User: What surface does this 72-residue minibinder cover on its target, a UDP-glycosyltransferase domain-containing protein from Pentapetalae?

Target: MEIDWIPGMEGICLKDLPEFALATKCDDIWFSFPVGVAQATHKVSHMIINTFKELESRLVDELKSIFPNIYTVGPLQLLLDQTTENKTKDHHSLWKEEPECVQWLHSKELNSVVYVNFGSLIFMSLQDLLEFGWGLVNSNHYFLWVLRPDLVNGKPVAFPQELKEAMNKKGFIGSWCSQEEVLNHPAVGGFLTHCGWGSVNESLSAGVPMLCWPSMGDQRINCRQMCKEWGVGMEIGKNAKRGEVEKLVRALMEGLEGERIRKKALEWKNIAKIATDSNGSSCLDMKNLVDEIIRLSRN

Starting binder: MSREEIFKKLVRSISSLESRLLEKVKKGGKSSYVVVVVEVDENKQIKLIAFPLNGDDDDDDDVRDVSSIDPN

Computed backbone of the complex, before any changes:
Amino acid sequence: MEIDWIPGMEGICLKDLPEFALATKCDDIWFSFPVGVAQATHKVSHMIINTFKELESRLVDELKSIFPNIYTVGPLQLLLDQTTENKTKDHHSLWKEEPECVQWLHSKELNSVVYVNFGSLIFMSLQDLLEFGWGLVNSNHYFLWVLRPDLVNGKPVAFPQELKEAMNKKGFIGSWCSQEEVLNHPAVGGFLTHCGWGSVNESLSAGVPMLCWPSMGDQRINCRQMCKEWGVGMEIGKNAKRGEVEKLVRALMEGLEGERIRKKALEWKNIAKIATDSNGSSCLDMKNLVDEIIRLSRN
Amino acid sequence: MSREEIFKKLVRSISSLESRLLEKVKKGGKSSYVVVVVEVDENKQIKLIAFPLNGDDDDDDDVRDVSSIDPN
């Protein structure tokens, strides 16, 4: 099947799209987005994307020249926070004890904690777990590690006793916390992440710099953008060693490079806030979508 | 419904769809951008449909989620 509706791609078959991405640069987000959009075009009249124009302005402009009904409404969580339903969040705080992980954060100094969460999708080996654990311990920084029970190849996670005792000195190991609440807590100065797009958006919105360990899907591309284009991340190698983990945690949390990256993350936080303010690019796109839905419902 | 009410409902619906789709993708072991699209059916009902943008070739496994919006 040829793709005839994308300017500059006339005569390209769907089978050729993977070769096109591989032939240029497979982790370049500019090529990954056109491939994904081409795959969706058979079903799409109006497309809504959780990103903001200032973050990906060139890509967004190119997509709008091809698909005029594209709406960028991100970071979506910032728009969600503006709804009147935020009363549930405040009401919950008044009537219920805060989670233990948040209480632990209250005792920590500004930007002194590395938040660790590998998301819901990836698995790691036991050896990977041990390297991260010892790397964090050896960094001598506080860390909050939200551990999924099936993280190690679907099996219950069990730390060796020596590591468990070492981690208890500066680590808090939890099963669940609100990631938005944790990332917005003043004590959190870094986020060790798998680079899932949801987590990237939350960290950008919070102004928290990242240590990146991508595994699958779009995570590799997101990691490249954070480290190379947006200036908010440092990449941990695929075969992470405890010495590398320790070194990068220290570099992010206490070095001059870490200070530069943190400043950049704060700049992106401010830009994201502006994008979702009443006259911001994302808020205006959402308003235009409202108008379009009203028109569509009445025709 | 006012435009402001529709705005808030859209934000909540899109957020819910994104979250639900990410839970479904978890079973497949894949990570993707989530795209939400608008469809209008023959009864003029507005549907929001979420699906992964960078999914694999198994597009017939119904890795999708749907929400309805009634602006009236």
């Amino acid at each position: 099947m040829e793709i005839d509706w994308i300017p500059g791609m006339e005569g390209i078959c769907l089978k050729d799209l993977p070769e096109f991405a591989l032939a240029t640069k497979c982790d370049d987000i500019w090529f990954s987005f056109p491939v994904g959009v081409a795959q969706a075009t058979h079903k799409v009249s109006h497309m809504i994307i959780n990103t903001f124009k200032e973050l990906e302005s060139r890509l967004v402009d190119e997509l709008k020249s091809i698909f005029p009904n594209i709406y960028t409404v991100g970071p979506l969580q910032l728009l969600l926070d503006q709804t009147t339903e935020n009363k549930t969040k405040d009401h919950h705080s008044l009537w219920k004890e805060e989670p233990e992980c948040v209480q632990w954060l209250h005792s920590k100094e500004l930007n002194s904690v590395v938040y660790v969460n590998f998301g819901s999708l990836i698995f790691m080996s036991l050896q990977d777990l041990l390297e991260f654990g010892w790397g964090l311990v050896n960094s001598n920084h506080y860390f909050l590690w939200v551990l999924r029970p099936d993280l190690v190849n679907g099996k219950p996670v069990a730390f060796p006793q020596e590591l468990k005792e070492a981690m208890n000195k500066k680590g808090f190991i939890g099963s669940w916390c609100s990631q938005e609440e944790v990332l917005n807590h003043p004590a959190v100065g870094g986020f060790l992440t798998h680079c899932g797009w949801g987590s990237v958006n939350e960290s950008l919105s919070a102004g928290v710099p990242m240590l990146c360990w991508p595994s699958m899907g779009d995570q590799r591309i997101n990691c490249r953008q954070m480290c190379k284009e947006w200036g908010v991340g440092m990449e941990i190698g695929k075969n992470a060693k405890r010495g590398e983990v320790e070194k990068l945690v220290r570099a992010l949390m206490e070095g001059l490079e870490g200070e530069r990256i943190r400043k950049k993350a704060l700049e992106w936080k401010n830009i994201a806030k502006i994008a979702t303010d009443s006259n911001g690019s994302s808020c205006l796109d959402m308003k235009n979508l409202v108008d379009e839905i009203i028109r569509l419902s009445r025709n | 419904m006012s435009r402001e009410e529709i705005f808030k409902k859209l934000v909540r619906s899109i957020s819910s769809l994104e979250s639900r789709l990410l839970e479904k993708v978890k079973k497949g072991g894949k990570s993707s951008y989530v795209v939400v699209v608008v469809e209008v059916d023959e009864n003029k009902q507005i549907k929001l449909i979420a699906f992964p943008l960078n999914g694999d070739d198994d597009d017939d496994d119904d890795v999708r989620d749907v929400s309805s919006i009634d602006p009236n």

Expert: It covers a largely hydrophobic patch formed by the target's helical residues L76, L79, L80, M286, V290 and I293, plus a neighbouring strand edge at H46 and I48. The binder's first helix lies across the patch, its first strand pairs with that edge, and a loop reaches target W197 and D218. All structures and binding changes here are computed, not measured.

User: With the starting binder as the template, what does V36I/V37R do?

Expert: It gives a predicted gain and becomes the template. In the first strand, I36 keeps the backbone hydrogen bond and packing with target I48, while R37 still touches target V44 but leaves M47. Binder S32 gains hydrogen bonds to target W197 and D218. These may contribute, though neither edit can be credited alone.

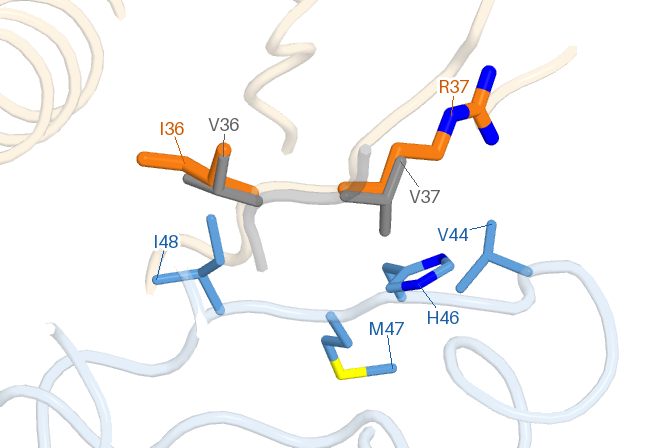
V36I/V37R beside target V44, H46, M47 and I48, with old side chains gray, new ones orange and target residues blue. In every panel, a dashed line is a polar contact in that particular model; only those that persist from model to model count as bonds in the text.

User: What about R12T/V38S?

Expert: Predicted affinity is far lower, so the template stays. In the template, helix residue R12 hydrogen-bonds to the backbone of target T83, and strand residue V38 rests against target H46 and I293. The candidate cannot be placed reliably, but a small, polar serine plausibly suits that partly hydrophobic site poorly.

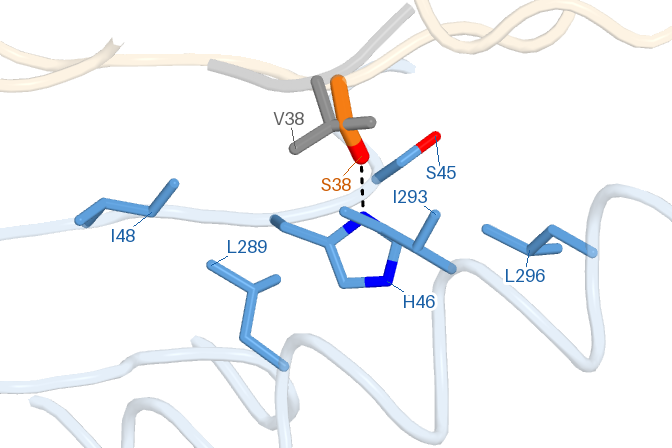
V38S with target H46, I48, L289 and I293.

User: And L48R/P71A?

Expert: That is a large predicted loss. Binder L48, in the second strand, only grazes target I48, while loop residue P71 lies against target I293 and S297. Neither replacement holds a lasting contact. The binder shifts, and its E18 loses a hydrogen bond to target N50. Either edit might disturb the binder's own fold.

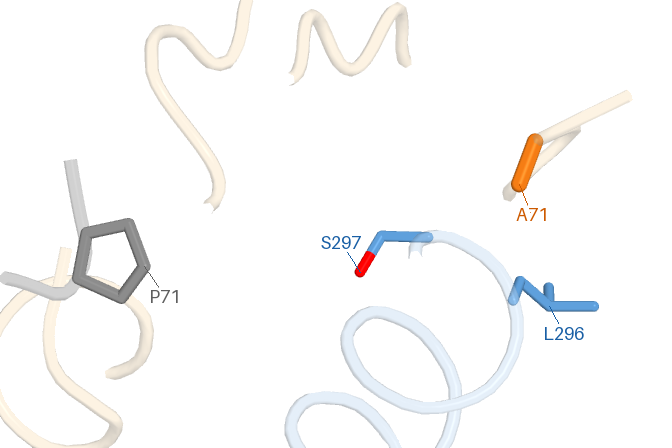
P71A near target L296 and S297, with the old binder laid onto the new pose.

User: How does R12Q/L48Y fare?

Expert: It is expected to hurt badly. The edits replace the arginine that bonds to target T83 and the leucine near target I48, and no dependable binding arrangement emerges. With two different replacements of binder L48 accompanying large losses, leucine may support the fold, although neither candidate isolates it.

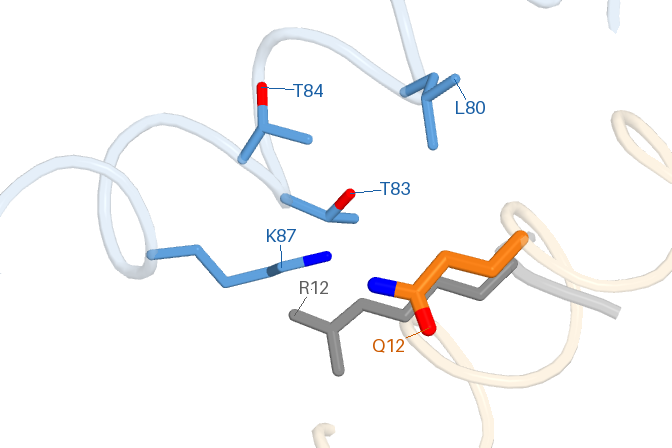
R12Q with target L80, T83, T84 and K87.

User: What happens with I14L/R37K?

Expert: This pair is predicted to diminish binding. Helix residue L14 meets target I48, L76 and M286 just as isoleucine does, and K37 still meets target V44. However, binder R12 loses its bond to target T83, and binder S15 leaves target L76. Leucine's different branching may seat the helix less well.

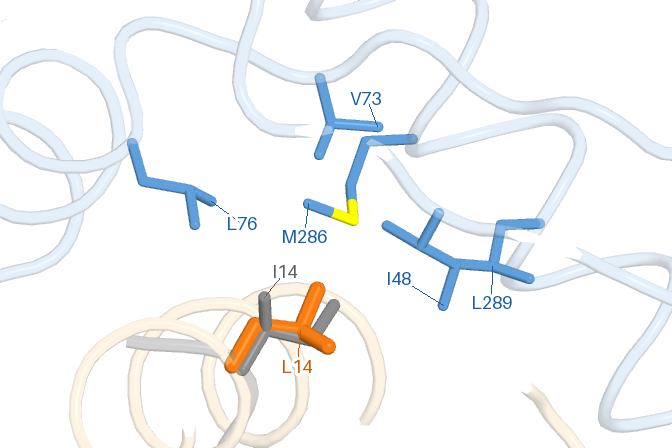
I14L among target I48, L76, M286 and L289.

User: What does S31G/D57S do?

Expert: Predicted affinity is lower. Glycine removes the loop hydroxyl that can hydrogen-bond to target D218, and S57, in the second helix, gives up a salt bridge with target K43. Losing either polar link could explain the result.

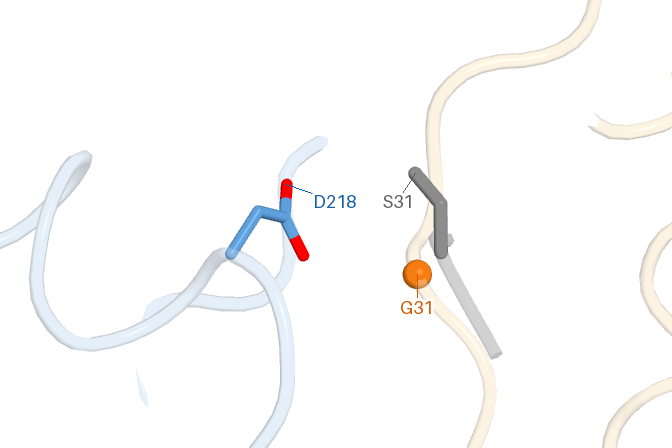
S31G beside target D218.

User: How about I6Q/L22M?

Expert: It is predicted to impair binding severely. Both edits are in the first helix. I6 covers target V290 and I294, whereas Q6 reaches only I294, and the binder moves. Position 22 has no consistent contact before or after, so a polar amide on this hydrophobic surface is the likelier cause.

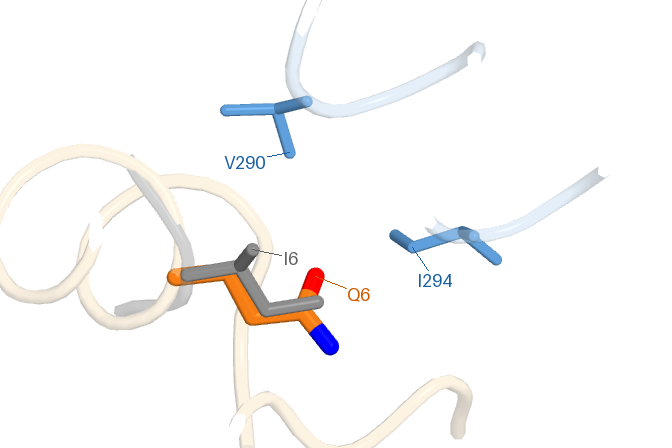
I6Q beside target V290 and I294.

User: And K8F/L10R?

Expert: The predicted loss is large. In the template's first helix, K8 touches target T83, and L10 nestles against target L289, V290 and I293. The candidate has no trustworthy placement, but burying arginine's charge among those hydrocarbon side chains is probably costly.

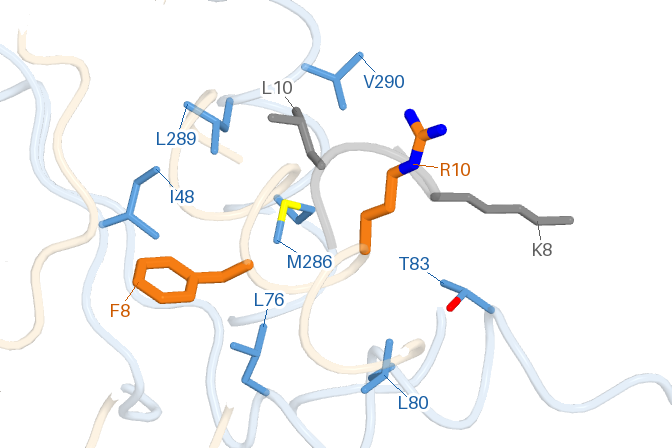
K8F/L10R laid onto the earlier design's pose, with target T83, M286, L289 and V290.

User: What comes of R3Y/E18D?

Expert: Predicted affinity is much lower. Early in the first helix, Y3 keeps the packing on target V290 and I294 but trades the salt bridge with target D291 for hydrogen bonds. Further along, the shorter D18 still bonds to target N50. Binder S32 loses its backbone bond to target D218, yet these changes do not clearly explain so large a drop.

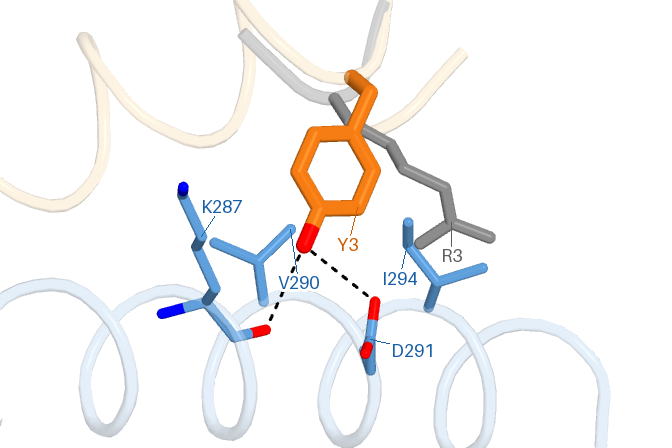
R3Y with target K287, V290, D291 and I294.

User: What about Y33R/N54G?

Expert: These loop edits are predicted to boost binding, and they join V36I/V37R in the template. Like tyrosine, R33 lies against target F33 and W197; it gives up target I49 but adds a salt bridge with target E56. Arginine's long, flat-tipped, positive side chain seems suited to this aromatic and acidic site. Position 54 only skims the target either way, though glycine's flexibility could contribute.

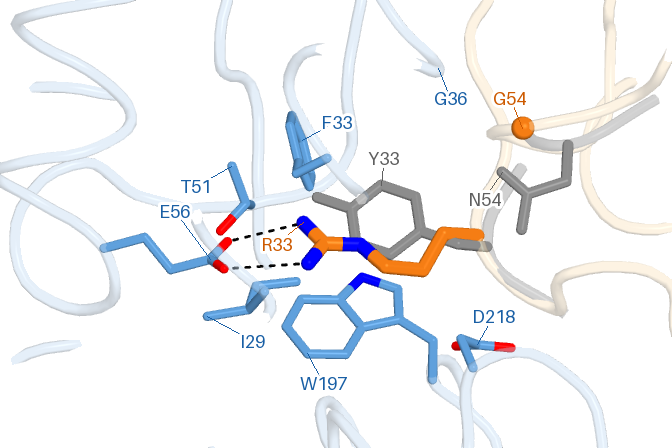
Y33R/N54G with target F33, G36, E56 and W197.

User: How does S31D/R33E compare with that template?

Expert: It is expected to hurt. D31 gains contacts with target L121 and Q219, but E33 loses the salt bridge and brings negative charge close to target D218. The binder shifts, and its S32 loses the bonds to target W197 and D218. Charge repulsion is a reasonable explanation.

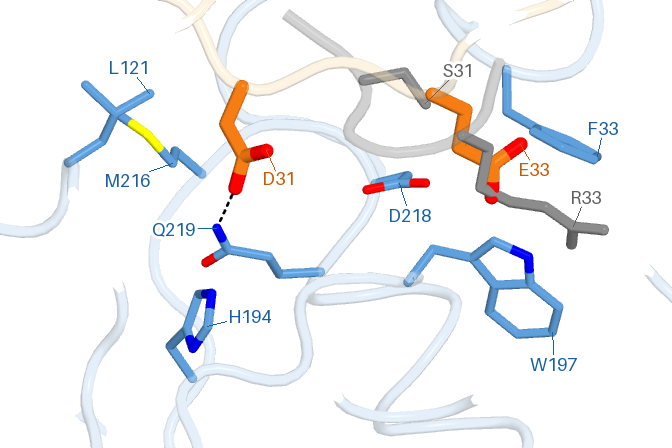
S31D/R33E with target L121, W197, D218 and Q219.

User: And V11T/S15Y?

Expert: Predicted binding is about the same, so the template stands. In the first helix, T11 keeps target L79 and L80 but loses T83 and M286. The larger Y15 retains target L76 and L80 and adds Q77. Both edits may be tolerated, or their effects may cancel.

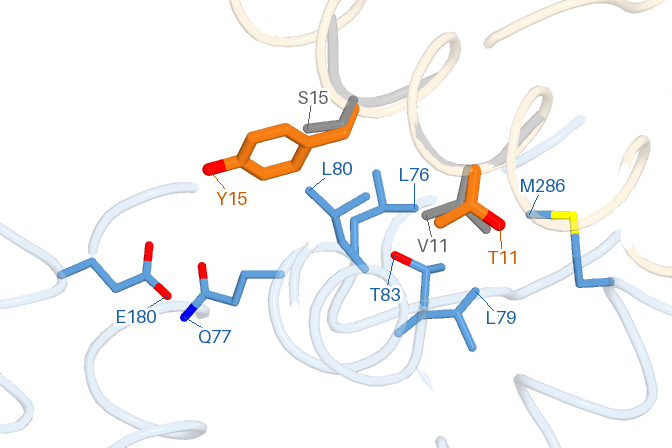
V11T/S15Y with target L76, Q77, L79 and L80.

User: What does V11T/V35M do?

Expert: Little change is expected. Threonine, similar in shape to valine, keeps target L79, L80 and T83 while losing M286. In the first strand, M35 stays on target M47 and exchanges target I49 for F67, apparently one hydrophobic contact for another.

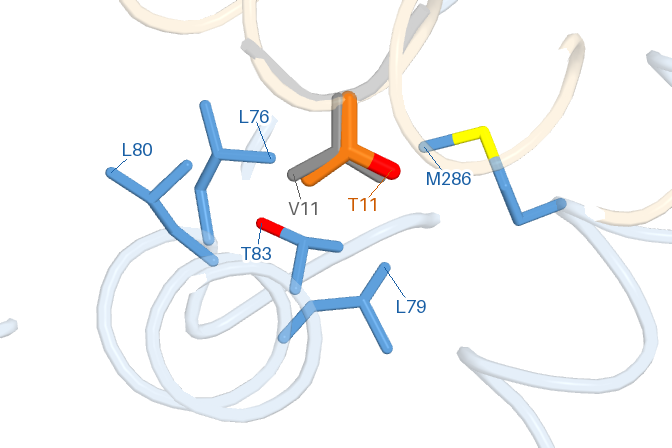
V11T with target L79, L80, T83 and M286.

User: How about R12A/R33K?

Expert: This candidate brings a predicted loss. A12 cannot make arginine's bond to the backbone of target T83. K33 preserves the salt bridge with target E56 and the contact with W197, but leaves target F33. Positive charge alone may not replace arginine's broad tip, though the two edits are not separated.

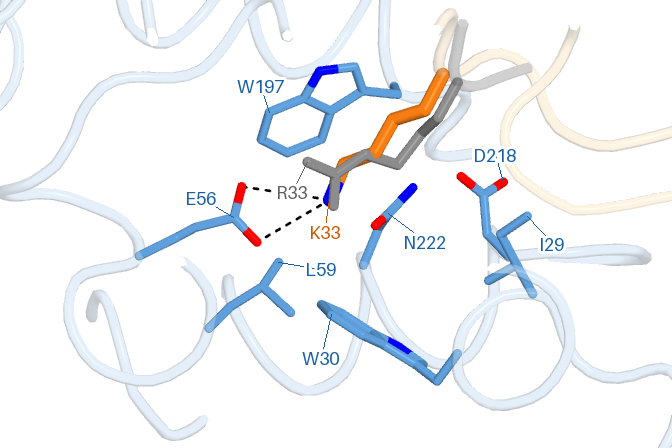
R33K with target E56, W197 and D218.

User: What happens with R3I/R12Q?

Expert: Predicted affinity is essentially unchanged. I3 loses the salt bridge with target D291 and only brushes V290 and I294, while Q12 swaps the bond to target T83 for contact with L80. Neither arginine appears essential, which points toward L48Y in the earlier R12Q/L48Y loss.

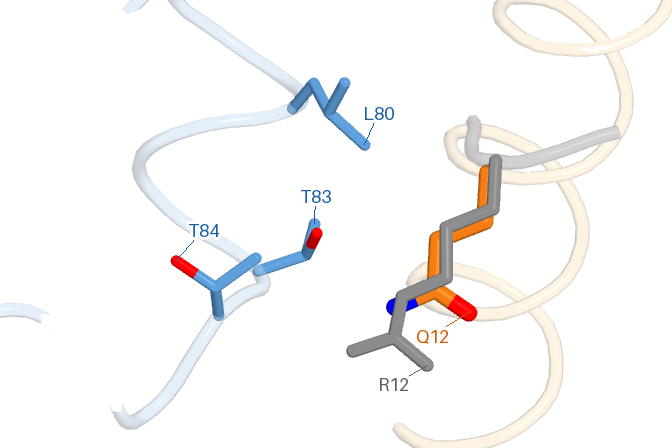
R12Q beside target L80, T83 and T84.

User: And E18S/I46V?

Expert: The prediction is roughly neutral. S18 gives up the hydrogen bond to target N50, and V46, in the second strand, keeps target I293 but loses S297. Those two lost contacts seem dispensable here.

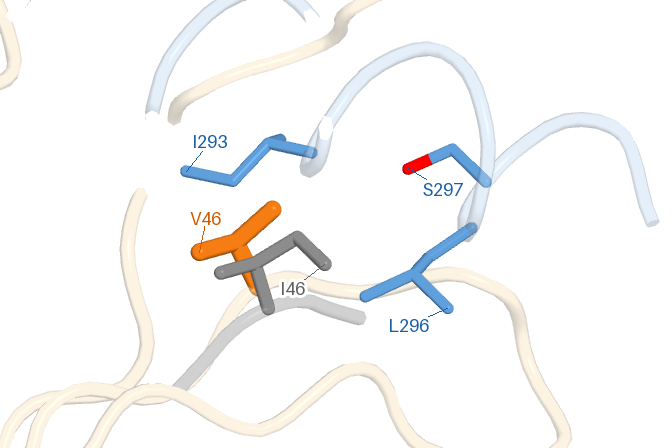
I46V with target I293, L296 and S297.

User: What about V11Y/L53I?

Expert: It is expected neither to help nor to hurt appreciably. Y11 stays on target L79 and L80, loses T83 and M286, and hydrogen-bonds to the backbone of target L76. Loop residue I53 keeps target F33 but leaves G36 and V37. The new bond may offset the reduced packing.

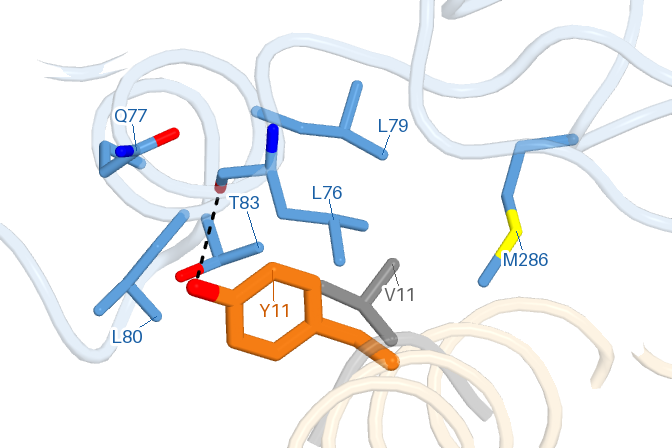
V11Y with target L76, Q77, L79 and L80.

User: Which design is best overall?

Expert: The template carrying Y33R/V36I/V37R/N54G, whose predicted affinity is higher than the starting binder's and whose interface is modelled with confidence.

Final binder: MSREEIFKKLVRSISSLESRLLEKVKKGGKSSRVVIRVEVDENKQIKLIAFPLGGDDDDDDDVRDVSSIDPN

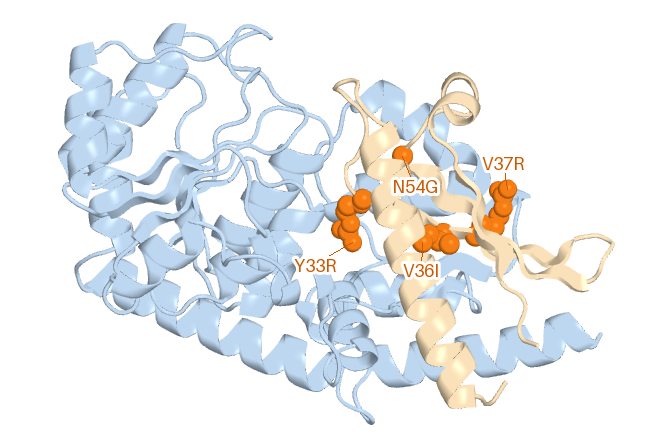
The whole final complex, with the target pale blue, the binder pale orange and side chains that differ from the start as orange spheres.

User: What does this target want from a binder?

Expert: The predictions favor a hydrophobic helix face, with binder I6, F7, L10 and I14 against the patch around target L76, M286 and V290. Beside it, they favor nonpolar, branched residues at binder positions 36 and 38, pairing their backbones with target I48 and H46. In the loop, they favor arginine at 33, reaching target F33, W197 and E56, and serine at 32, bonding to target D218.

Binder positions 11, 15, 35, 46 and 53 accept the substitutions tried, while results at 3, 12 and 18 depend on the replacement or its partner edit. Since every edit comes paired, the warnings are inferences. The predictions disfavor polar or charged side chains at binder positions 6, 10 and 38, replacing binder L48, and acidic residues close to target D218.